# Reshaping a nanobody against a hemerythrin-like protein

Our target is a hemerythrin-like domain-containing protein from Terasakiella.

Target sequence: MFIELTPEYMLGIEAIDEQHLKICEWINTLHDHSQKDLNPNKITETLNNLAEYTQKHFSYEEKIMFKYKLPGLAEHIKQHREFFIILEAMMDEYLMLEEEEAKPFTNRLLNFLQEWLLDHIMKEDMKIRDVMTD

Starting nanobody, numbered sequentially rather than by an antibody scheme: QVQLQESGGGLVQAGGSLRLSCAASGSISSFNVMGWYRQAPGKEREFVATITSRGSTKYADSVKGRFTISRDNAKNTVYLQMNSLKPEDTAVYYCAVGLGGGFRSPSRADYWGQGTQVTVSS

Predicted complex (target, then binder):
Amino acid sequence: MFIELTPEYMLGIEAIDEQHLKICEWINTLHDHSQKDLNPNKITETLNNLAEYTQKHFSYEEKIMFKYKLPGLAEHIKQHREFFIILEAMMDEYLMLEEEEAKPFTNRLLNFLQEWLLDHIMKEDMKIRDVMTD
Amino acid sequence: QVQLQESGGGLVQAGGSLRLSCAASGSISSFNVMGWYRQAPGKEREFVATITSRGSTKYADSVKGRFTISRDNAKNTVYLQMNSLKPEDTAVYYCAVGLGGGFRSPSRADYWGQGTQVTVSS
Repeated sequence: MFIELTPEYMLGIEAIDEQHLKICEWINTLHDHSQKDLNPNKITETLNNLAEYTQKHFSYEEKIMFKYKLPGLAEHIKQHREFFIILEAMMDEYLMLEEEEAKPFTNRLLNFLQEWLLDHIMKEDMKIRDVMTD
Repeated sequence: QVQLQESGGGLVQAGGSLRLSCAASGSISSFNVMGWYRQAPGKEREFVATITSRGSTKYADSVKGRFTISRDNAKNTVYLQMNSLKPEDTAVYYCAVGLGGGFRSPSRADYWGQGTQVTVSS
């Protein structure tokens, strides 16, 4: 298992916590493919599924923040957009790699996904928990 | 499923030009690569050019400077402008969609068109 959400990453909002766990499942699936067979079709399929699911998750968070008039919505949207700018550029780079470059690149991609997700949950998504529980 | 339809092949004299088109229909992920491969008589299918959904391109050395690949994402259509054609460019040209790395290998394409004949006479 490459990434695991320990209890301190849980917001206590069931839908959001389930979506975070699902994103981690996709990241772990990507890791498994990159370590076991490095099949480019499986990696690309997993990346597309991860990107699609993450977009739906980001939209859900933004709708919750808008519905309850939570502060920081604009910054949250900005960080979500910045994530996809980076992810899309990395996916485009992956599509153009030579075979021997794929493993090191996939490792960089996995580190980006892990670091971004964990940092975003702890620093930004936890603000949703703080406001809604008070 | 994706279906690919090539057009624009034909007979042309050496030094001439042709423009190939390939329209894709069906469900295609937003992150993809489209490209062109060719197979001359008695030879294996070989890479010609690819273009990603973001517009990054790659060409076989044998066609650099003569061929230009482009795409219209709204129409899911890829184009190959072939200039300064040589008899050795004679082949069946195949449109392909590949999703993974290593686009230079035909085994990496997920969907293929039926092919369009390009014949360059001397």

Every structure and binding effect we discuss comes from computation, not from experiment.

## Arg54 to His, Gly101 to Pro

We begin with swaps in the binder's CDR2 and CDR3. The starting nanobody cannot be placed reliably, so neither old residue has contacts to describe.

This candidate is predicted to far outperform the start and becomes our parent sequence, the design to beat. His54 rests against target Asp92, and Pro101 nestles among target Pro40, Tyr94, Leu97 and Ala102. Proline plausibly stiffens the loop while filling a hydrophobic patch, though neither swap is tested alone.

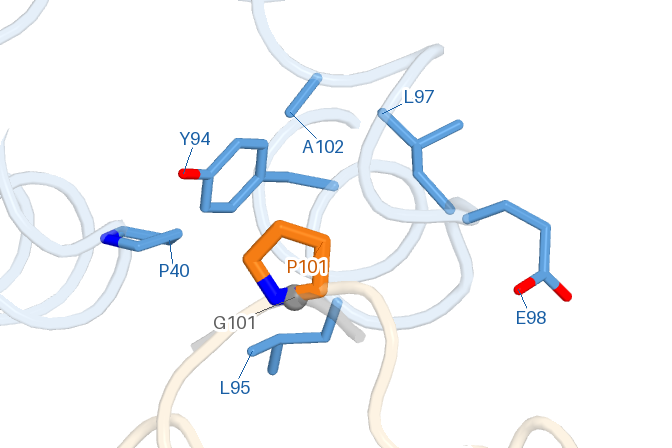
Gly101 to Pro near target Pro40, Tyr94, Leu97 and Ala102, with the old side chain gray, the new orange and the target blue. Dashes in these pictures mark polar contacts in a single prediction; the text follows the consensus of the predictions, so the two can differ.

## Gly100 to Ser, Gly102 to Pro

Now look on either side of that proline. Gly100 grazes target Asn41, Thr44 and Leu95, while Gly102 hydrogen-bonds to target Leu97, backbone to backbone.

The modelled variant performs far worse than the parent sequence, with no dependable placement. Proline lacks an amide hydrogen, and either swap could disfavor a turn that glycine allows.

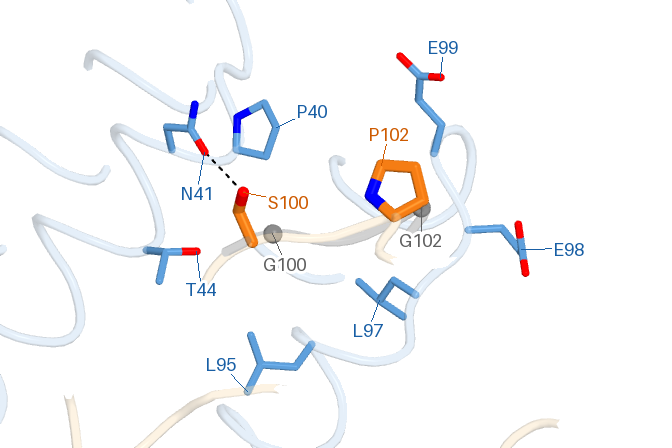
Gly100 to Ser and Gly102 to Pro near target Asn41, Thr44, Leu95 and Leu97.

## Arg108 to Leu

In CDR3, Arg108 lies against target Pro40 and hydrogen-bonds to Asn41.

The swap is predicted to reduce affinity sharply. Leu108 meets target Glu99 instead, apparently trading a polar anchor for a greasy group beside a charge.

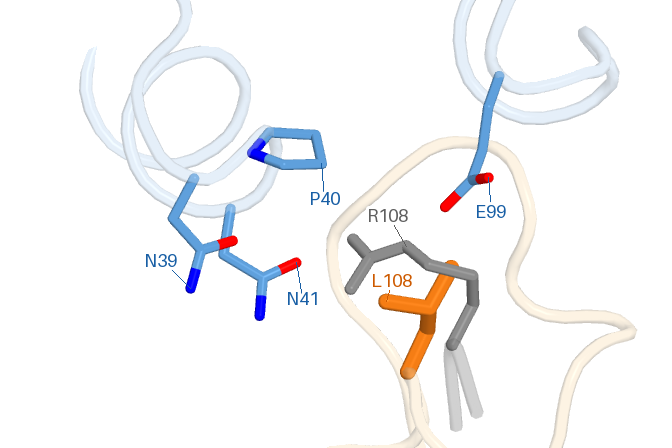
Arg108 to Leu near target Pro40, Asn41 and Glu99.

## Ser30 to Thr

Over in CDR1, Ser30 just brushes target Asn48.

The prediction flags probably no change in affinity, so we keep serine. Thr30 hydrogen-bonds to Asn48 through its backbone, and the extra methyl seems to add little.

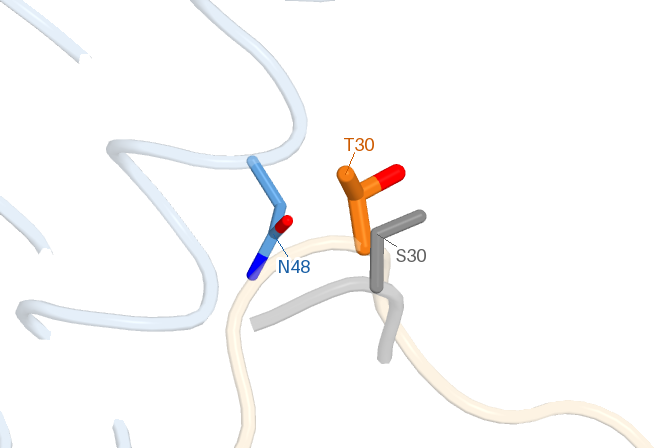
Ser30 to Thr near target Asn48.

## Ser56 to Phe, Gly102 to Arg

Ser56, in CDR2, hydrogen-bonds to target Asp92 and touches Met96. Gly102 makes that backbone bond to target Leu97.

The binder bearing both swaps is predicted to fall far short of the parent sequence, and it cannot be placed reliably. Phenylalanine cannot replace the hydroxyl's bond, and arginine may strain the CDR3 turn. Either could be responsible.

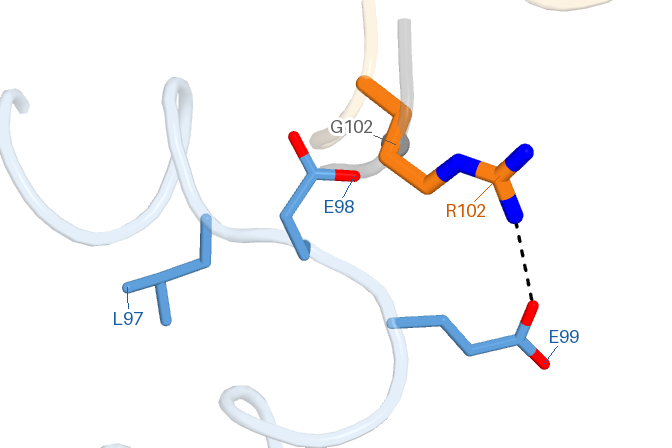
Gly102 to Arg near target Leu97, Glu98 and Glu99.

## His54 to Arg, Leu99 to Gly

His54 contacts target Asp92, and Leu99, in CDR3, bonds to target Thr44 through its backbone.

This variant is computed to perform on par with the parent sequence, which stays. Arg54 adds a salt bridge to target Glu88, and Gly99 keeps the backbone bond, suggesting that the leucine side chain is dispensable.

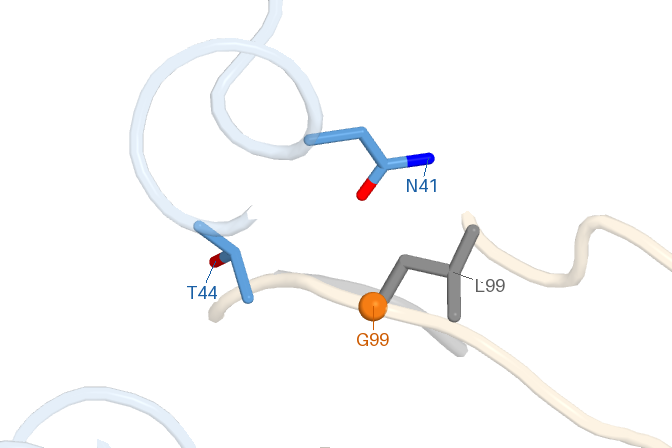
Leu99 to Gly near target Asn41 and Thr44.

## His54 to Trp

We return to His54, beside target Asp92, with a single swap.

Tryptophan is predicted to enhance affinity, and we carry it forward. Its larger ring reaches target Met91 as well as Asp92, while binder Phe31 gains contacts with target Thr44, Leu47 and Leu95. The two aromatics probably cover this helical surface more fully.

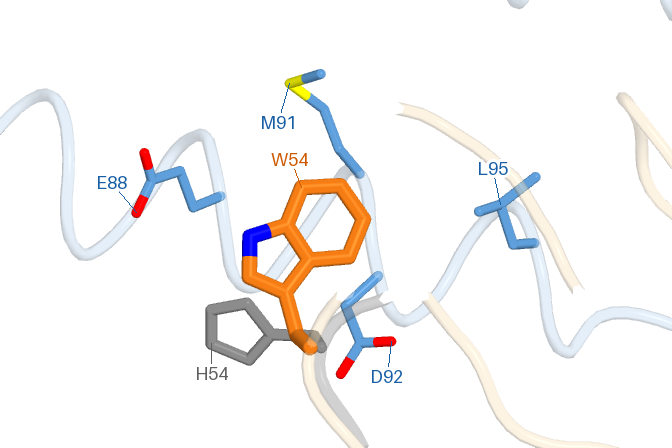
His54 to Trp near target Glu88, Met91, Asp92 and Leu95.

## Trp54 to Ser, Asp110 to Pro

Trp54 covers target Met91 and Asp92, while Asp110, in CDR3, hydrogen-bonds to target Asn41.

Here the prediction flags a large affinity loss. Ser54 bonds to Asp92 but gives up Met91, and Pro110 makes no lasting contact. Lost packing, the missing Asn41 bond or a distorted loop could each contribute.

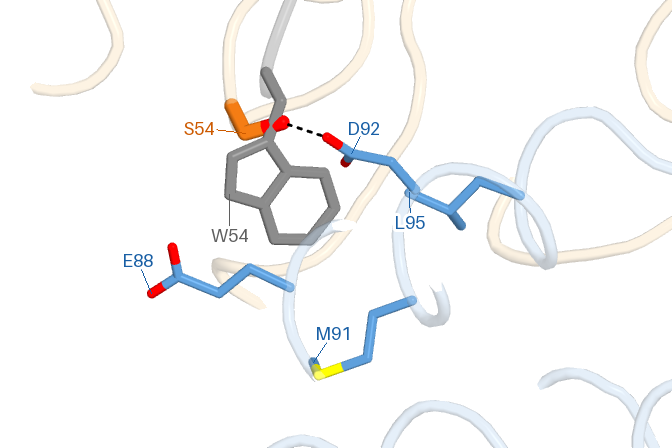
Trp54 to Ser near target Glu88, Met91 and Asp92.

## Asn32 to Tyr, Arg104 to Tyr

Asn32, in CDR1, only skims target Leu95. Arg104, in CDR3, forms a salt bridge with target Glu98.

This candidate is predicted to underperform the parent sequence. Tyr32 gains nothing, and Tyr104 touches Glu98 and bonds to the backbone of target Met96, without the charge pairing. Binder Phe31 and Thr52 also slip off Leu95, so the cost may come from either site.

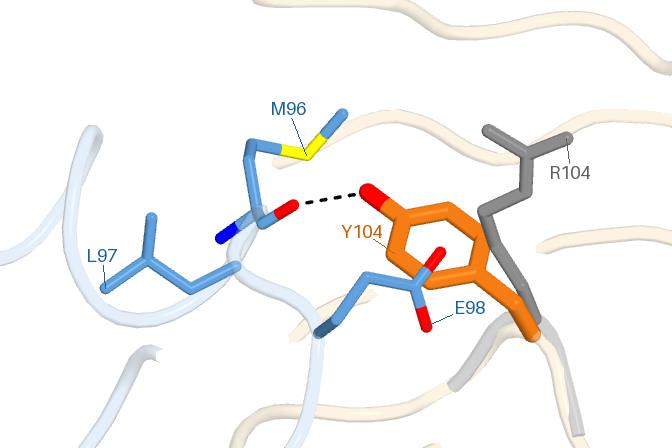
Arg104 to Tyr near target Met96, Leu97 and Glu98.

## Phe31 to Leu, Thr50 to Arg

Phe31, in CDR1, spreads across target Thr44, Leu47, Asn48, Met91 and Leu95. Thr50, in CDR2, has no consistent partner.

The modelled variant performs far worse than the parent sequence, and its position becomes uncertain. Leucine may underfill the ring's site, or arginine may crowd the interface.

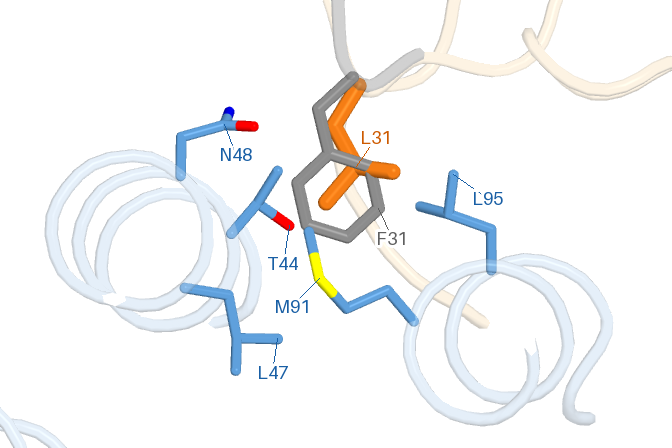
Phe31 to Leu near target Thr44, Leu47, Asn48, Met91 and Leu95.

## Asn32 to Trp

This time Asn32, with its glancing contact to target Leu95, changes alone.

The swap is predicted to reduce affinity. Trp32 gets no better hold, and binder Phe31 and Thr52 again lose Leu95. Bulk here seems to unsettle the neighbors.

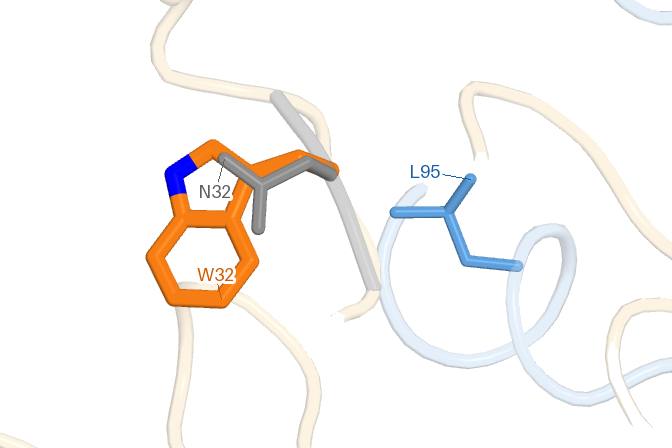
Asn32 to Trp near target Leu95.

## Phe31 to Asn, Ser56 to Gly

These swaps involve Phe31's broad contact around target Leu47 and Met91, and Ser56's hydrogen bond to target Asp92.

The prediction flags a steep drop in affinity. Asn31 retains only target Asn48, and Gly56 hardly reaches Asp92 or Met96. Both the lost ring and the lost hydroxyl are likely costs.

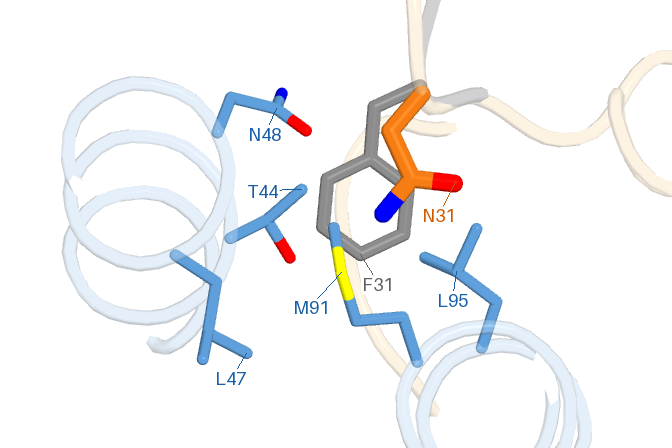
Phe31 to Asn near target Thr44, Leu47, Asn48, Met91 and Leu95.

## Trp54 to Arg, Leu99 to Gln

Recall that Trp54 lies over target Met91 and Asp92, and Leu99's backbone bonds to target Thr44.

This binder is predicted to perform like the parent sequence, which we retain. Gln99 keeps the backbone bond. Arg54 pairs with target Glu88, perhaps offsetting the packing that it and Phe31 give up. Arginine has now roughly matched both histidine and tryptophan, each time with another swap, so its rank is uncertain.

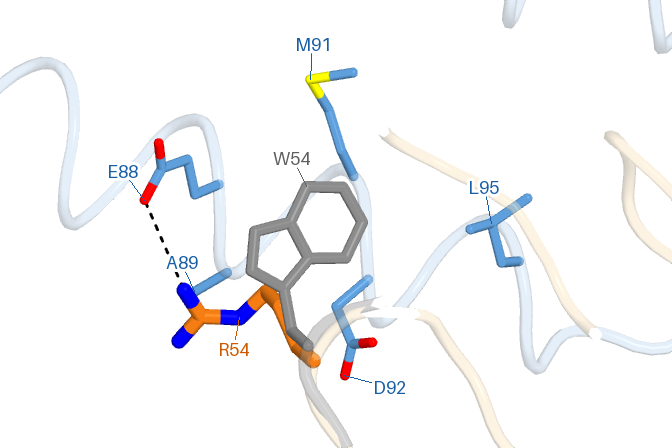
Trp54 to Arg near target Glu88, Met91 and Asp92.

## Asn32 to Lys, Thr52 to Val

Asn32 sits at the edge of target Leu95. Thr52, in CDR2, hydrogen-bonds to target Asp92 and touches Leu95 and Met96.

The variant is computed to perform worse than the parent sequence. Val52 keeps the packing but cannot make that bond, and Lys32 still only grazes Leu95. Other bonds form to Asp92, but binder Lys58 loses target Met96 and Arg104 loses target Glu98. Either swap may drive this rearrangement.

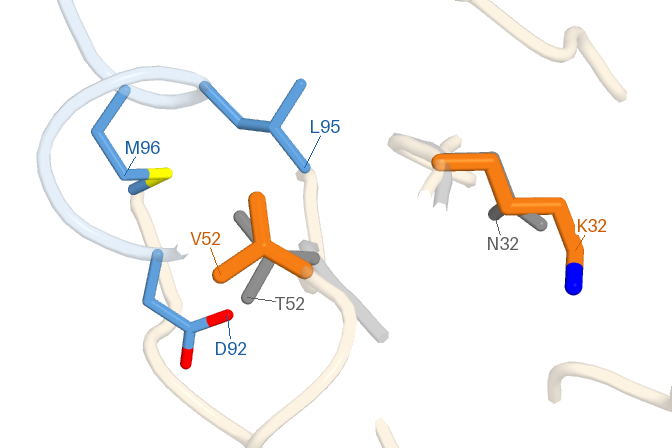
Thr52 to Val and Asn32 to Lys near target Asp92, Leu95 and Met96.

## Ser30 to Arg, Ser53 to Arg

Ser30 lightly touches target Asn48, and Ser53, in CDR2, has no stable contact.

Together the swaps are predicted to enhance affinity, giving us a new parent sequence. Arg30 bonds to Asn48 through its backbone and joins Phe31 against target Ala51. Trp54 gains a hydrogen bond to target Glu88, although some packing with Leu95 and Met96 goes. Arg53 finds no steady partner. Added positive charge may suit this acidic surface, but we cannot credit either arginine alone.

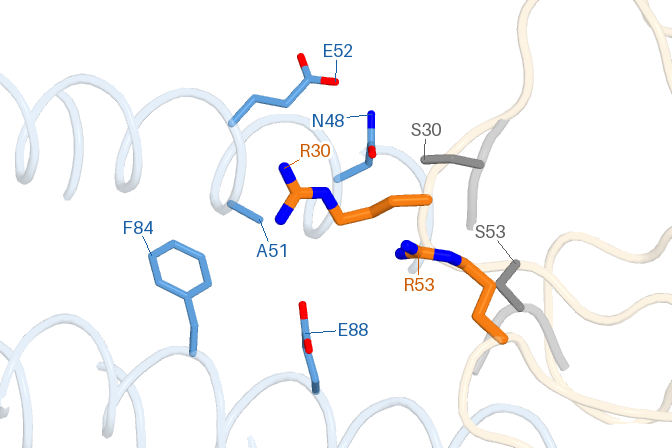
Ser30 to Arg and Ser53 to Arg near target Asn48, Ala51, Glu52 and Glu88.

## Ser56 to Asn, Gly100 to Phe

Ser56 still hydrogen-bonds to target Asp92, and Gly100 passes close to target Asn41, Thr44 and Leu95.

The prediction flags a major affinity loss. Asn56 touches target Met96 but misses the Asp92 bond, Phe100 makes only faint contacts, and binder Asp110 releases Asn41. Both positions may need their original small residues.

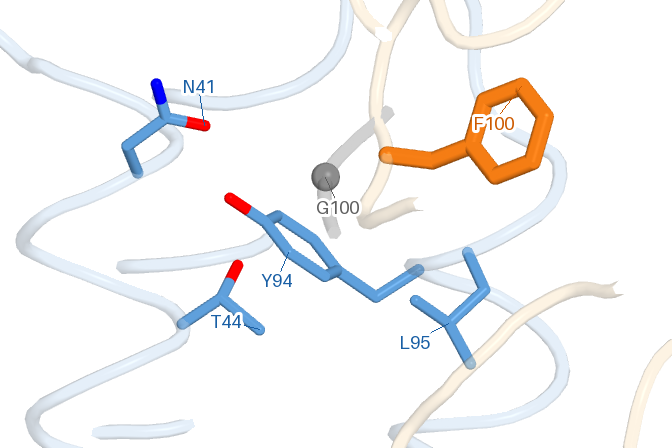
Gly100 to Phe near target Asn41, Thr44, Tyr94 and Leu95.

## Thr50 to Ile

In the current parent sequence, Thr50 leans on target Met96.

The isoleucine binder is predicted to perform about the same, so threonine stays. Ile50 keeps that contact, while binder Lys58 loses its bond to the Met96 backbone. Either branched side chain seems adequate.

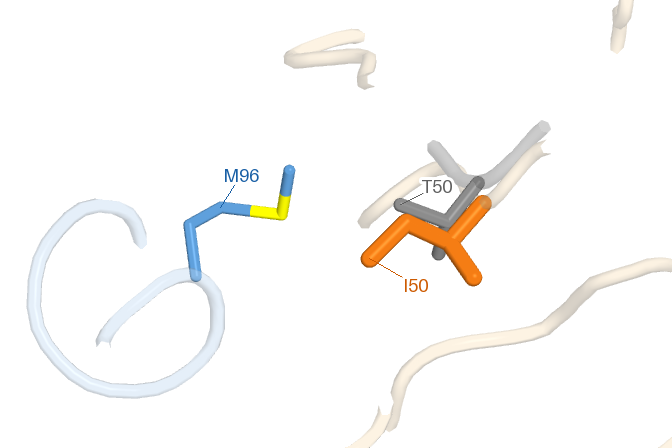
Thr50 to Ile near target Met96.

## What this target wants

Our best design carries Arg30, Arg53, Trp54 and Pro101. It has a confidently modelled interface and is predicted to bind far better than the start.

Final sequence: QVQLQESGGGLVQAGGSLRLSCAASGSISRFNVMGWYRQAPGKEREFVATITRWGSTKYADSVKGRFTISRDNAKNTVYLQMNSLKPEDTAVYYCAVGLGPGFRSPSRADYWGQGTQVTVSS

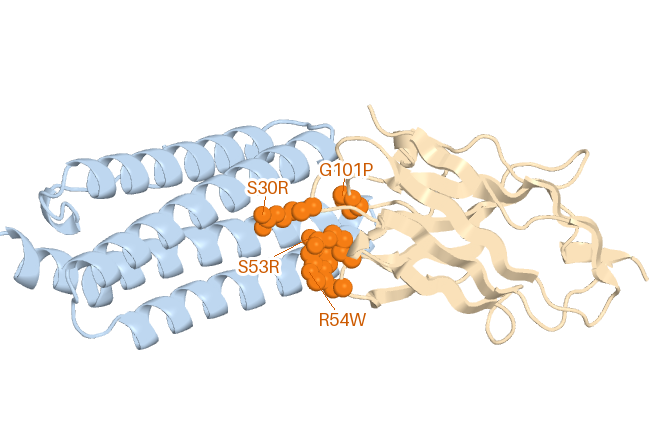
The whole final complex, with the target pale blue, the binder pale orange and side chains that differ from the start as orange spheres.

The predictions favor rings over the target's hydrophobic patches: binder Phe31 on Leu47, Ala51 and Met91, Trp54 on Met91, and Pro101 between Pro40 and Tyr94. They also favor glycines at 100 and 102, the latter bonding to the backbone of target Leu97.

Around that core, they favor small hydroxyls at binder 52 and 56 for target Asp92, Lys58 for the Met96 backbone, and Asp110 for Asn41. Arg104 and Arg108 pair with target Glu98 and Glu99, and arginines at 30 and 53 help when introduced together. Binder position 99 appears tolerant, since it works through its backbone.

The clearest things to avoid are bulk at binder 32 and a hydrophobic replacement for Arg108. Candidates that replace Phe31, Ser56 or either glycine are also predicted to bind much more weakly, although that evidence comes entirely from paired swaps.